# Reworking a minibinder against a bacterial START domain protein

The target is a bacterial coenzyme Q-binding protein of the COQ10 START domain family.

Target sequence: MHKTNSIIMQAPKMAIFETAANLELWPKILPHYRYIHYLDRSPNCNVVVMAAKRSGIPISWTSEQVIDAEKVEIRFHHLKAFTKGMRVVWTFHDTPGGIRVEIMHDLQFRMKFLAPIADMIIGGFFIHNIANKTLRCMKAYVEARANKVAA

The starting binder, a helical protein of 91 residues: ESKLIRLFKLVIKMFKIVKGDDEEVQDFIELIQALLESLEKYDDEEIKKFFSAKDQAKLAQWAINAADEDDDEDNEEKKEVKKELEELLKQ

In silico complex, binder last:
């Protein structure tokens, strides 16, 4: 499974990056996130339980989060359960219209016969909806803050 | 009971029969069981918004293919679950 979601945000790149990296903020600005619970915390590397919902249907996962300020990237690696081994990368690209924020999800299943069904449920039903809503809500938040500062 | 709820129950049952001792399959079953519990409060019209008829047919066919790829031809429970999945495809 490989899935990419993106949106253009008209806000400073580092403001977007800092907002995306700060998982404590997520349940406060992303209505589909139920909670964030840190299992281990440091400035650039965290182990975190992330809980979201899709149309009232709950889902949660445990990830290692790496915040790479030099590359301006945020990376997640799923540690447990069916999505164990999933890699998630947030990247931030300058474009004439603003910053293109991209979320890439990559997961390979050992049992190949599971891949089509898992791709439909994990990739199509959960990831597509949750990632797009995250991008839309974060765009609204960071652009509103940028407009107040620039005006 | 909605068609999708019955479908998920049959999918869980089939994978338990075919690959029930595999750790990745057990994790998949746990995911589907959690999804099933959340979906049981919805009726068929609501569930169609989540999983189309085409998605449901794909799911049924995948479970049938898993049964066909399994070499335990004498498993009566597997044969029965496969028949029920085939009946769902005709609806």
């Amino acid at each position: 499974m490989h899935k990419t979601n993106s949106i253009i945000m008209q806000a400073p790149k580092m403001a977007i990056f800092e907002t995306a990296a700060n998982l404590e903020l997520w349940p406060k600005i992303l209505p589909h996130y139920r909670y964030i619970h840190y299992l281990d915390r440091s400035p650039n590397c965290n182990v975190v339980v992330m809980a979201a919902k899709r149309s009232g249907i709950p889902i949660s996962w445990t990830s290692e989060q790496v915040i790479d300020a030099e590359k301006v990237e945020i990376r997640f690696h799923h540690l447990k359960a069916f999505t164990k081994g999933m890699r998630v990368v947030w990247t931030f690209h300058d474009t004439p219209g603003g910053i293109r924020v991209e979320i890439m999800h990559d997961l390979q299943f050992r049992m190949k016969f599971l891949a089509p069904i898992a791709d439909m449920i994990i990739g199509g039903f959960f990831i597509h909806n949750i990632a797009n809503k995250t991008l839309r809500c974060m765009k609204a938040y960071v652009e509103a803050r940028a407009n107040k500062v620039a005006a | 009971e909605s068609k999708l709820i019955r479908l998920f129950k049959l999918v869980i049952k089939m994978f338990k029969i075919v690959k029930g001792d595999d750790e990745e399959v057990q994790d998949f079953i746990e995911l589907i069981q959690a999804l099933l519990e959340s979906l049981e409060k919805y009726d068929d019209e609501e569930i169609k918004k989540f999983f189309s008829a085409k998605d449901q047919a794909k799911l049924a066919q995948w479970a049938i293919n898993a049964a066909d790829e399994d070499d335990d031809e004498d498993n009566e429970e597997k044969k029965e679950v496969k028949k029920e999945l085939e009946e769902l495809l005709k609806q």

The target's site centres on a largely hydrophobic helical stretch from Phe113 to Phe126, bordered by Ile57 on a strand and by loops carrying Ser55, Phe82, Arg110 and Met111. All structures and binding changes here are computed predictions, not laboratory measurements. Each mutant is built on and compared with the incumbent, the best design so far.

## 1. W62D+L89A

Binder Trp62 rests on target Pro116 and Ile117, while Leu89 makes no lasting contact. Is W62D+L89A predicted to enhance binding?

Yes, greatly, and it becomes the incumbent. Asp62 keeps both neighbours and Ala89 stays unengaged. Binder Phe8, Phe15 and Phe28 gain target Ile121, Leu114 and Ala118, respectively. Removing the bulky indole may let the binder settle closer, though neither replacement is tested alone.

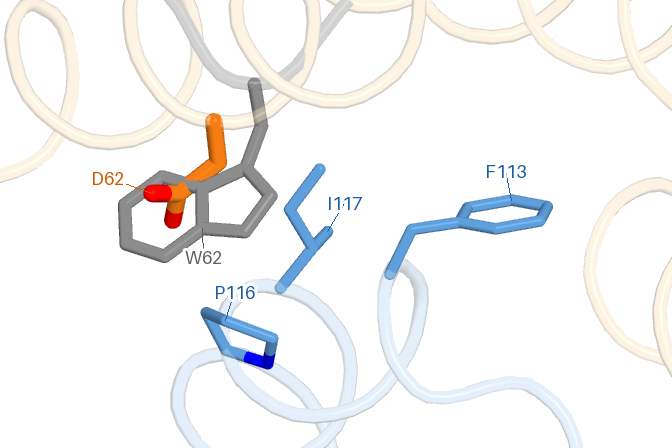
W62D beside target Phe113, Pro116 and Ile117, with the old side chain gray, the new one orange and target residues blue. The close-ups each come from a single predicted structure, whose polar contacts are dashed; some don't hold up in repeat predictions, and the text doesn't count them.

## 2. F8R+F28E

Binder Phe8 touches target Ile121, and Phe28 touches target Phe82, Leu114, Ile117 and Ala118. Is modelled binding worse or better with F8R+F28E?

Far worse. The binder shifts, Arg8 disengages, and Glu28 hydrogen-bonds to the backbone of target Arg110 and Met111. Charged side chains probably suit the hydrophobic helix poorly.

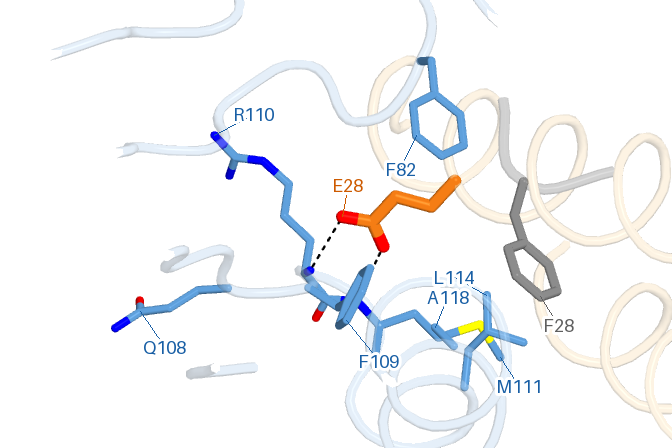
F28E with target Phe82, Arg110, Met111 and Leu114.

## 3. F51H+E69K

Binder Phe51 lies against target Phe125, and Glu69 grazes target Phe113. Does F51H+E69K favour binding or disfavour it?

It strongly disfavours predicted binding. No reliable placement emerges, so contacts cannot show whether the more polar ring or the charge reversal is responsible.

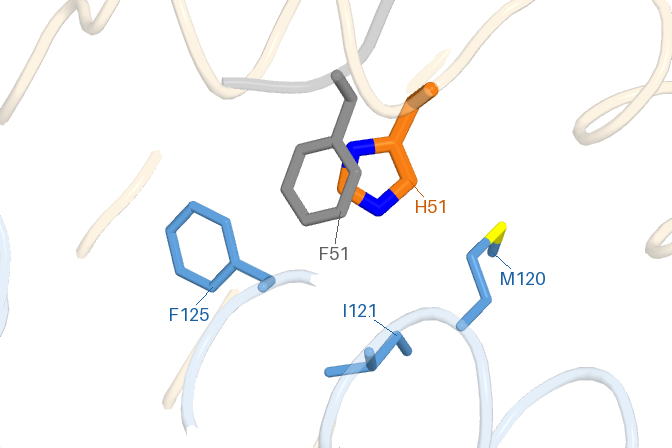
F51H with target Met120, Ile121 and Phe125.

## 4. V25A

Binder Val25 touches target Phe113. Is V25A expected to be affinity-enhancing, affinity-reducing or affinity-neutral?

Sharply affinity-reducing, by prediction. Ala25 meets target Met111 instead, while binder Phe28 and Asp62 lose target Ala118 and Pro116, respectively. Valine's branches may support the surrounding packing.

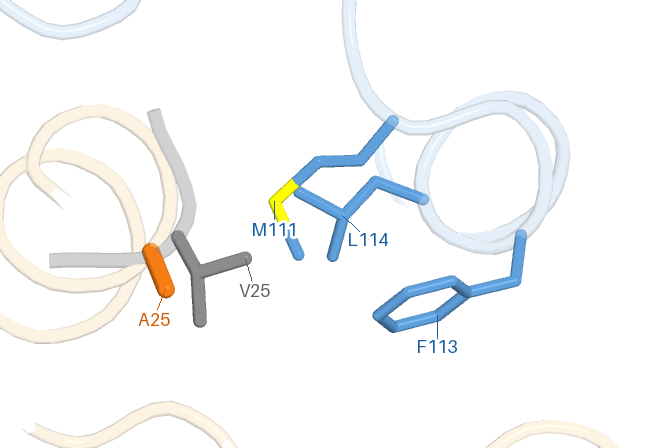
V25A with target Met111, Phe113 and Leu114.

## 5. F15Q+L31V

Binder Phe15 covers target Phe113, Leu114 and Ile117, and Leu31 meets target Phe82 and Ile122. Does F15Q+L31V enhance computed binding?

No, it greatly reduces it. The complex has no dependable arrangement. Both replacements remove hydrophobic surface, a plausible cause.

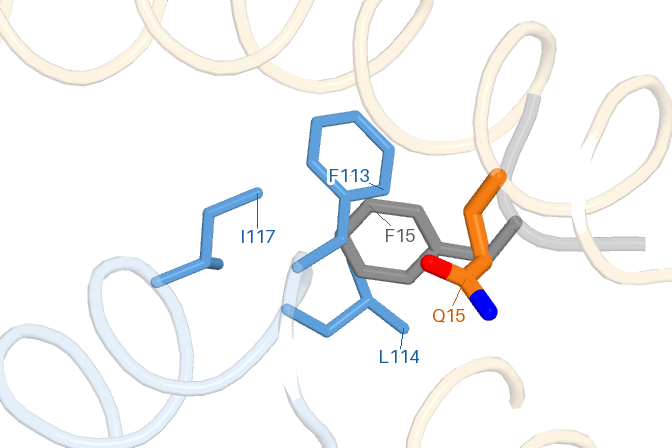
F15Q with target Phe113, Leu114 and Ile117.

## 6. D27Q+L35A

Binder Asp27 adjoins target Ala81 and Phe82, and Leu35 touches target Ile57. Is predicted binding worse or better with D27Q+L35A?

Much worse, and the binder's position becomes uncertain. Alanine may be too short to replace leucine's packing, although Gln27 could also contribute.

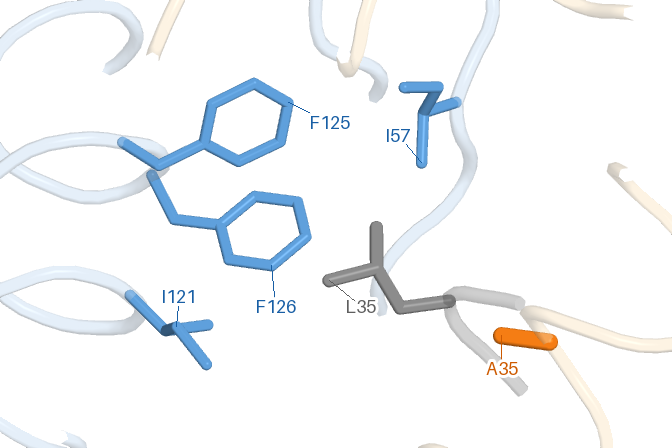
L35A, laid onto the earlier design's pose, with target Ile57, Ile121, Phe125 and Phe126.

## 7. L31Q+F50M

Binder Leu31 contacts target Phe82 and Ile122, and Phe50 contacts target Ser55, Ile57 and Phe125. Does L31Q+F50M favour or disfavour modelled binding?

It disfavours it heavily. Gln31 loses target Ile122 and Met50 loses target Ser55, each keeping its other partners. A polar amide among hydrophobic residues may be costly, as may the missing ring.

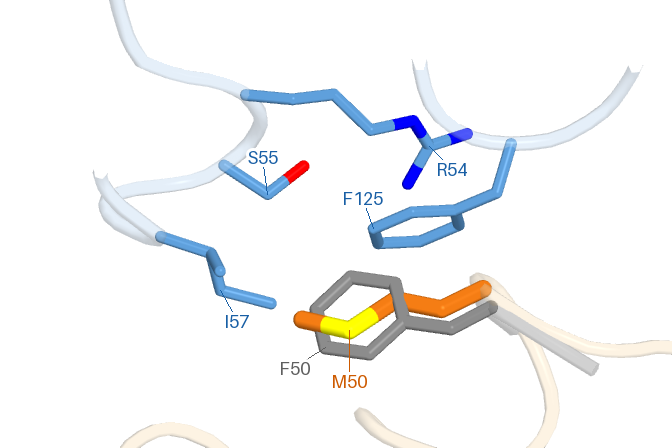
F50M with target Arg54, Ser55, Ile57 and Phe125.

## 8. K58M

Binder Lys58 lies along target Met120. Does K58M count as affinity-enhancing, affinity-reducing or affinity-neutral?

Roughly affinity-neutral in the prediction, so the incumbent stays. Met58 keeps the same contact, suggesting that lysine's hydrocarbon stem already provides enough packing.

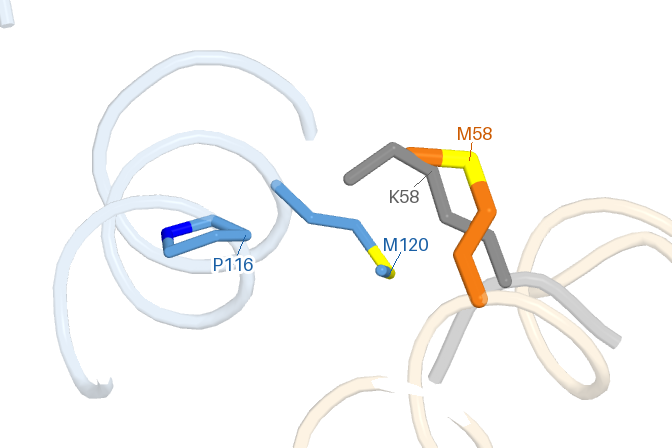
K58M with target Pro116 and Met120.

## 9. D22E+A66Q

Binder Asp22 forms a salt bridge with target Arg110 and touches Met111, while binder Ala66 meets target Phe113. Is D22E+A66Q expected to enhance binding?

No, predicted binding falls steeply. Both positions keep their packing partners, but Glu22 lacks the salt bridge. Its extra methylene may misplace the charge, or Gln66 may crowd the interface.

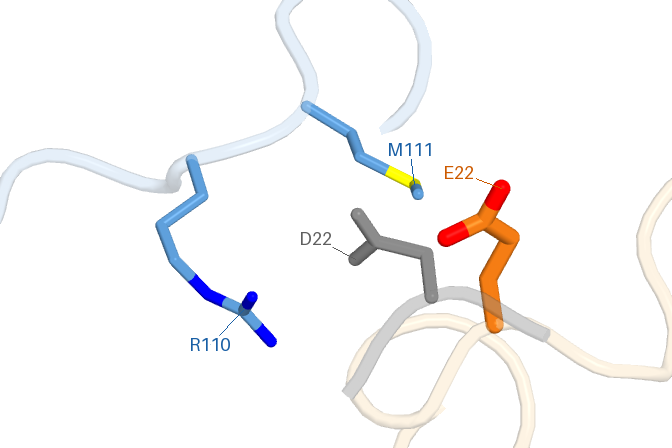
D22E with target Arg110 and Met111.

## 10. F15Y+D27W

Binder Phe15 spans target Phe113, Leu114 and Ile117, and Asp27 borders target Ala81 and Phe82. Is computed binding worse or better with F15Y+D27W?

Far worse. Tyr15 loses target Ile117, Trp27 meets target Phe82 and Ile122, and binder Asp22 loses its salt bridge. The added hydroxyl or the large indole may disturb the fit.

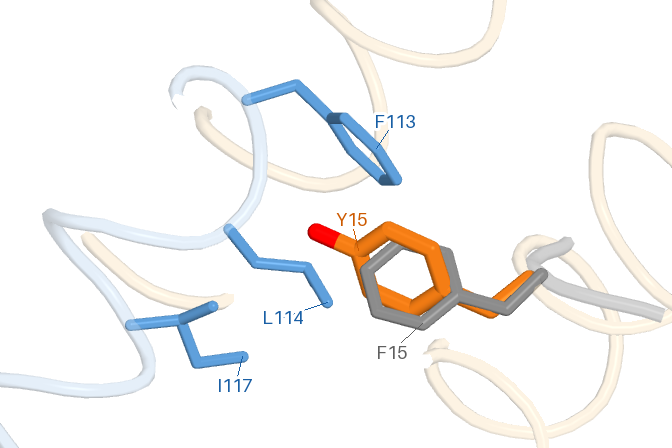
F15Y, with the old binder laid onto the new pose, beside target Phe113, Leu114 and Ile117.

## 11. F28L+F51P

Binder Phe28 sits among target Phe82, Leu114, Ile117 and Ala118, and Phe51 touches target Phe125. Does F28L+F51P favour predicted binding or disfavour it?

It strongly disfavours it. Leu28 reaches only target Leu114, and Pro51 has no persistent partner. The smaller side chains probably leave space that the rings fill.

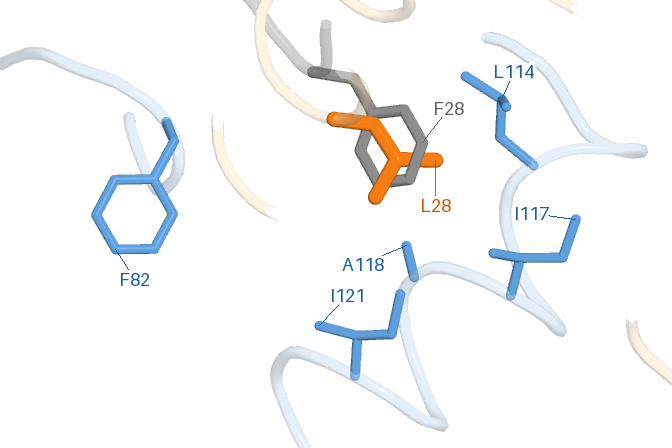
F28L with target Phe82, Leu114, Ile117 and Ala118.

## 12. F8H+F15Y

Binder Phe8 meets target Ile121, and Phe15 meets target Phe113, Leu114 and Ile117. Which describes F8H+F15Y: affinity-enhancing, affinity-reducing or affinity-neutral?

Strongly affinity-reducing, as modelled. There is no trustworthy arrangement to inspect, but both rings become more polar, which may suit their hydrophobic neighbours poorly.

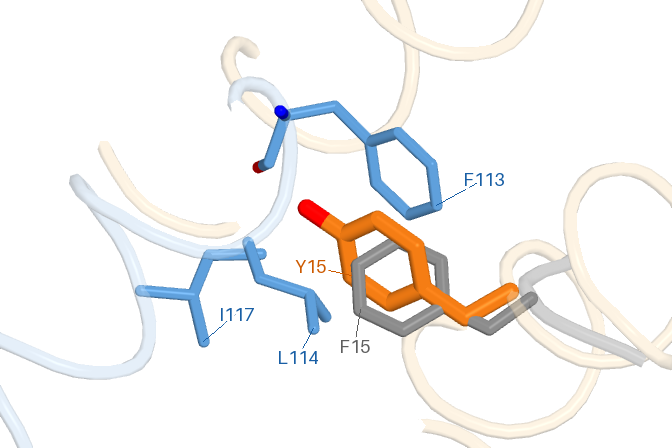
F15Y, laid onto the earlier design's pose, with target Phe113, Leu114 and Ile117.

## 13. F8H+L31V

Binder Phe8 rests against target Ile121, and Leu31 against target Phe82 and Ile122. Does F8H+L31V enhance predicted binding?

No, it reduces it greatly, leaving the placement unresolved. Histidine's polarity or valine's shorter reach could be responsible. Each also appears in an earlier losing pair, but never alone.

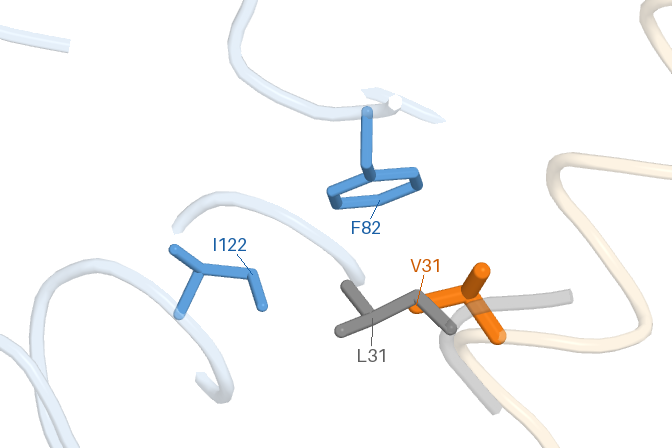
L31V with target Phe82 and Ile122.

## 14. L59Y

Binder Leu59 nestles against target Ile117 and Met120. Is modelled binding worse or better with L59Y?

Worse. Tyr59 keeps both partners, but binder Phe15 loses target Ile117, Ile32 loses target Ile121, and Tyr42 loses its hydrogen bond to the target's Ser55 backbone. The larger ring may wedge the surfaces apart.

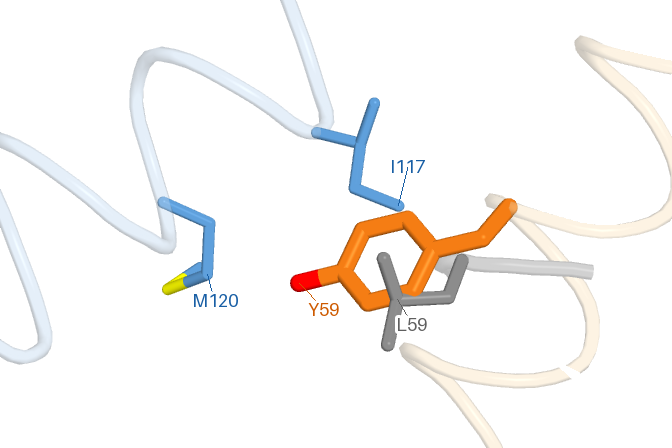
L59Y with target Ile117 and Met120.

## 15. D55R

Binder Asp55 touches target Met120. Does D55R favour computed binding or disfavour it?

It favours it, and D55R joins the incumbent. Arg55 still touches Met120 and forms no salt bridge with the target. Binder Leu31 trades target Phe82 for Ile121 and Phe126, binder Leu35 trades target Ile57 for Ile121, and binder Phe8 loses Ile121. This repacking may explain the gain, though how arginine prompts it is unclear.

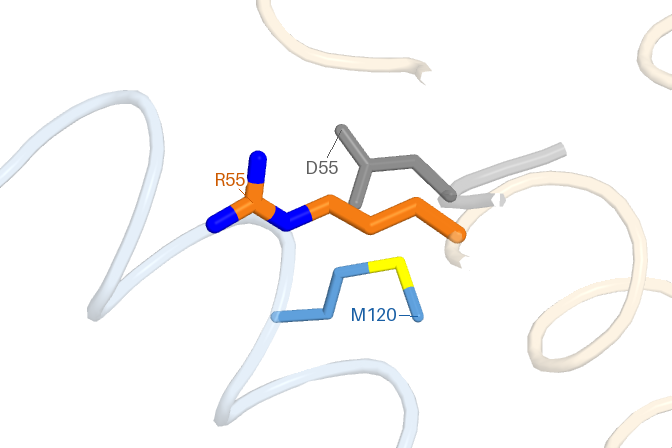
D55R with target Met120.

## 16. I47W

Binder Ile47 leans on target Phe125. Is I47W affinity-enhancing, affinity-reducing or affinity-neutral?

It is predicted to be affinity-reducing. Trp47 keeps Phe125 and adds target Ile57, but binder Leu31 loses target Ile121 and Phe126. The indole's bulk seems to undo some of the recent repacking.

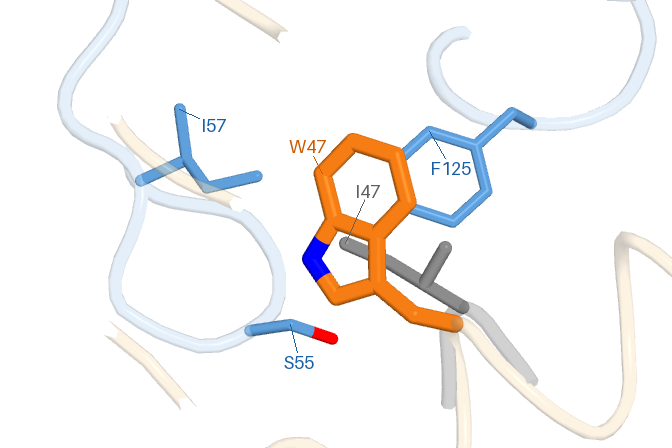
I47W with target Ser55, Ile57 and Phe125.

## 17. E24D+F28Y

Binder Glu24 touches target Phe82, Phe109, Arg110 and Leu114 and hydrogen-bonds to the backbone of Arg110 and Met111. Binder Phe28 contacts target Phe82, Leu114, Ile117 and Ala118. Does E24D+F28Y enhance modelled binding?

Yes, and it becomes the incumbent. Asp24 exchanges glutamate's contacts for a salt bridge with target Arg110, while Tyr28 lies against target Leu114, Ala118 and Ile122. The new charge pair, the repositioned ring or both may account for the gain.

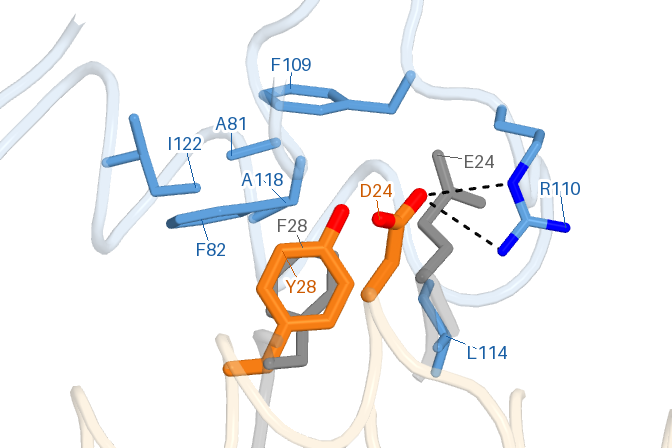
E24D+F28Y with target Phe82, Arg110, Leu114, Ala118 and Ile122.

## What this target wants

The best design carries W62D+L89A+D55R+E24D+F28Y. It is predicted to bind far better than the start, with a confidently modelled interface.

Final sequence: ESKLIRLFKLVIKMFKIVKGDDEDVQDYIELIQALLESLEKYDDEEIKKFFSAKRQAKLAQDAINAADEDDDEDNEEKKEVKKELEELAKQ

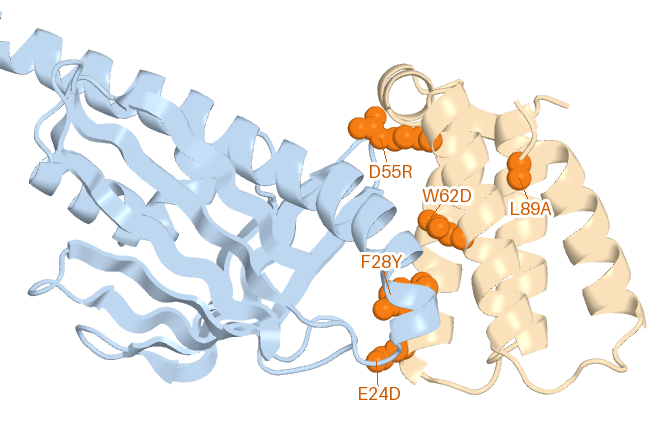
The final complex, with the target pale blue, the binder pale orange and side chains that differ from the start as orange spheres.

The predictions favour a hydrophobic binder face over the target's helical stretch: phenylalanine at 15, an aromatic ring at 28, valine at 25, leucines at 31, 35 and 59, and Ile47, Phe50 and Phe51 alongside. Single replacements support the choices at 25, 47 and 59, whereas the others rest on pairs.

At the rim, they favour short acids at binder positions 22 and 24, both paired with target Arg110. Long side chains suit the area by target Met120, with arginine at binder position 55 and either lysine or methionine at 58. Position 62 needs no large ring.

The predictions argue against shrinking the hydrophobic residues, putting large rings at binder positions 47 or 59, or adding charge to the central face. Polarity needs judging by position: tyrosine appears in an improved design at 28, but only in poorer ones at 15.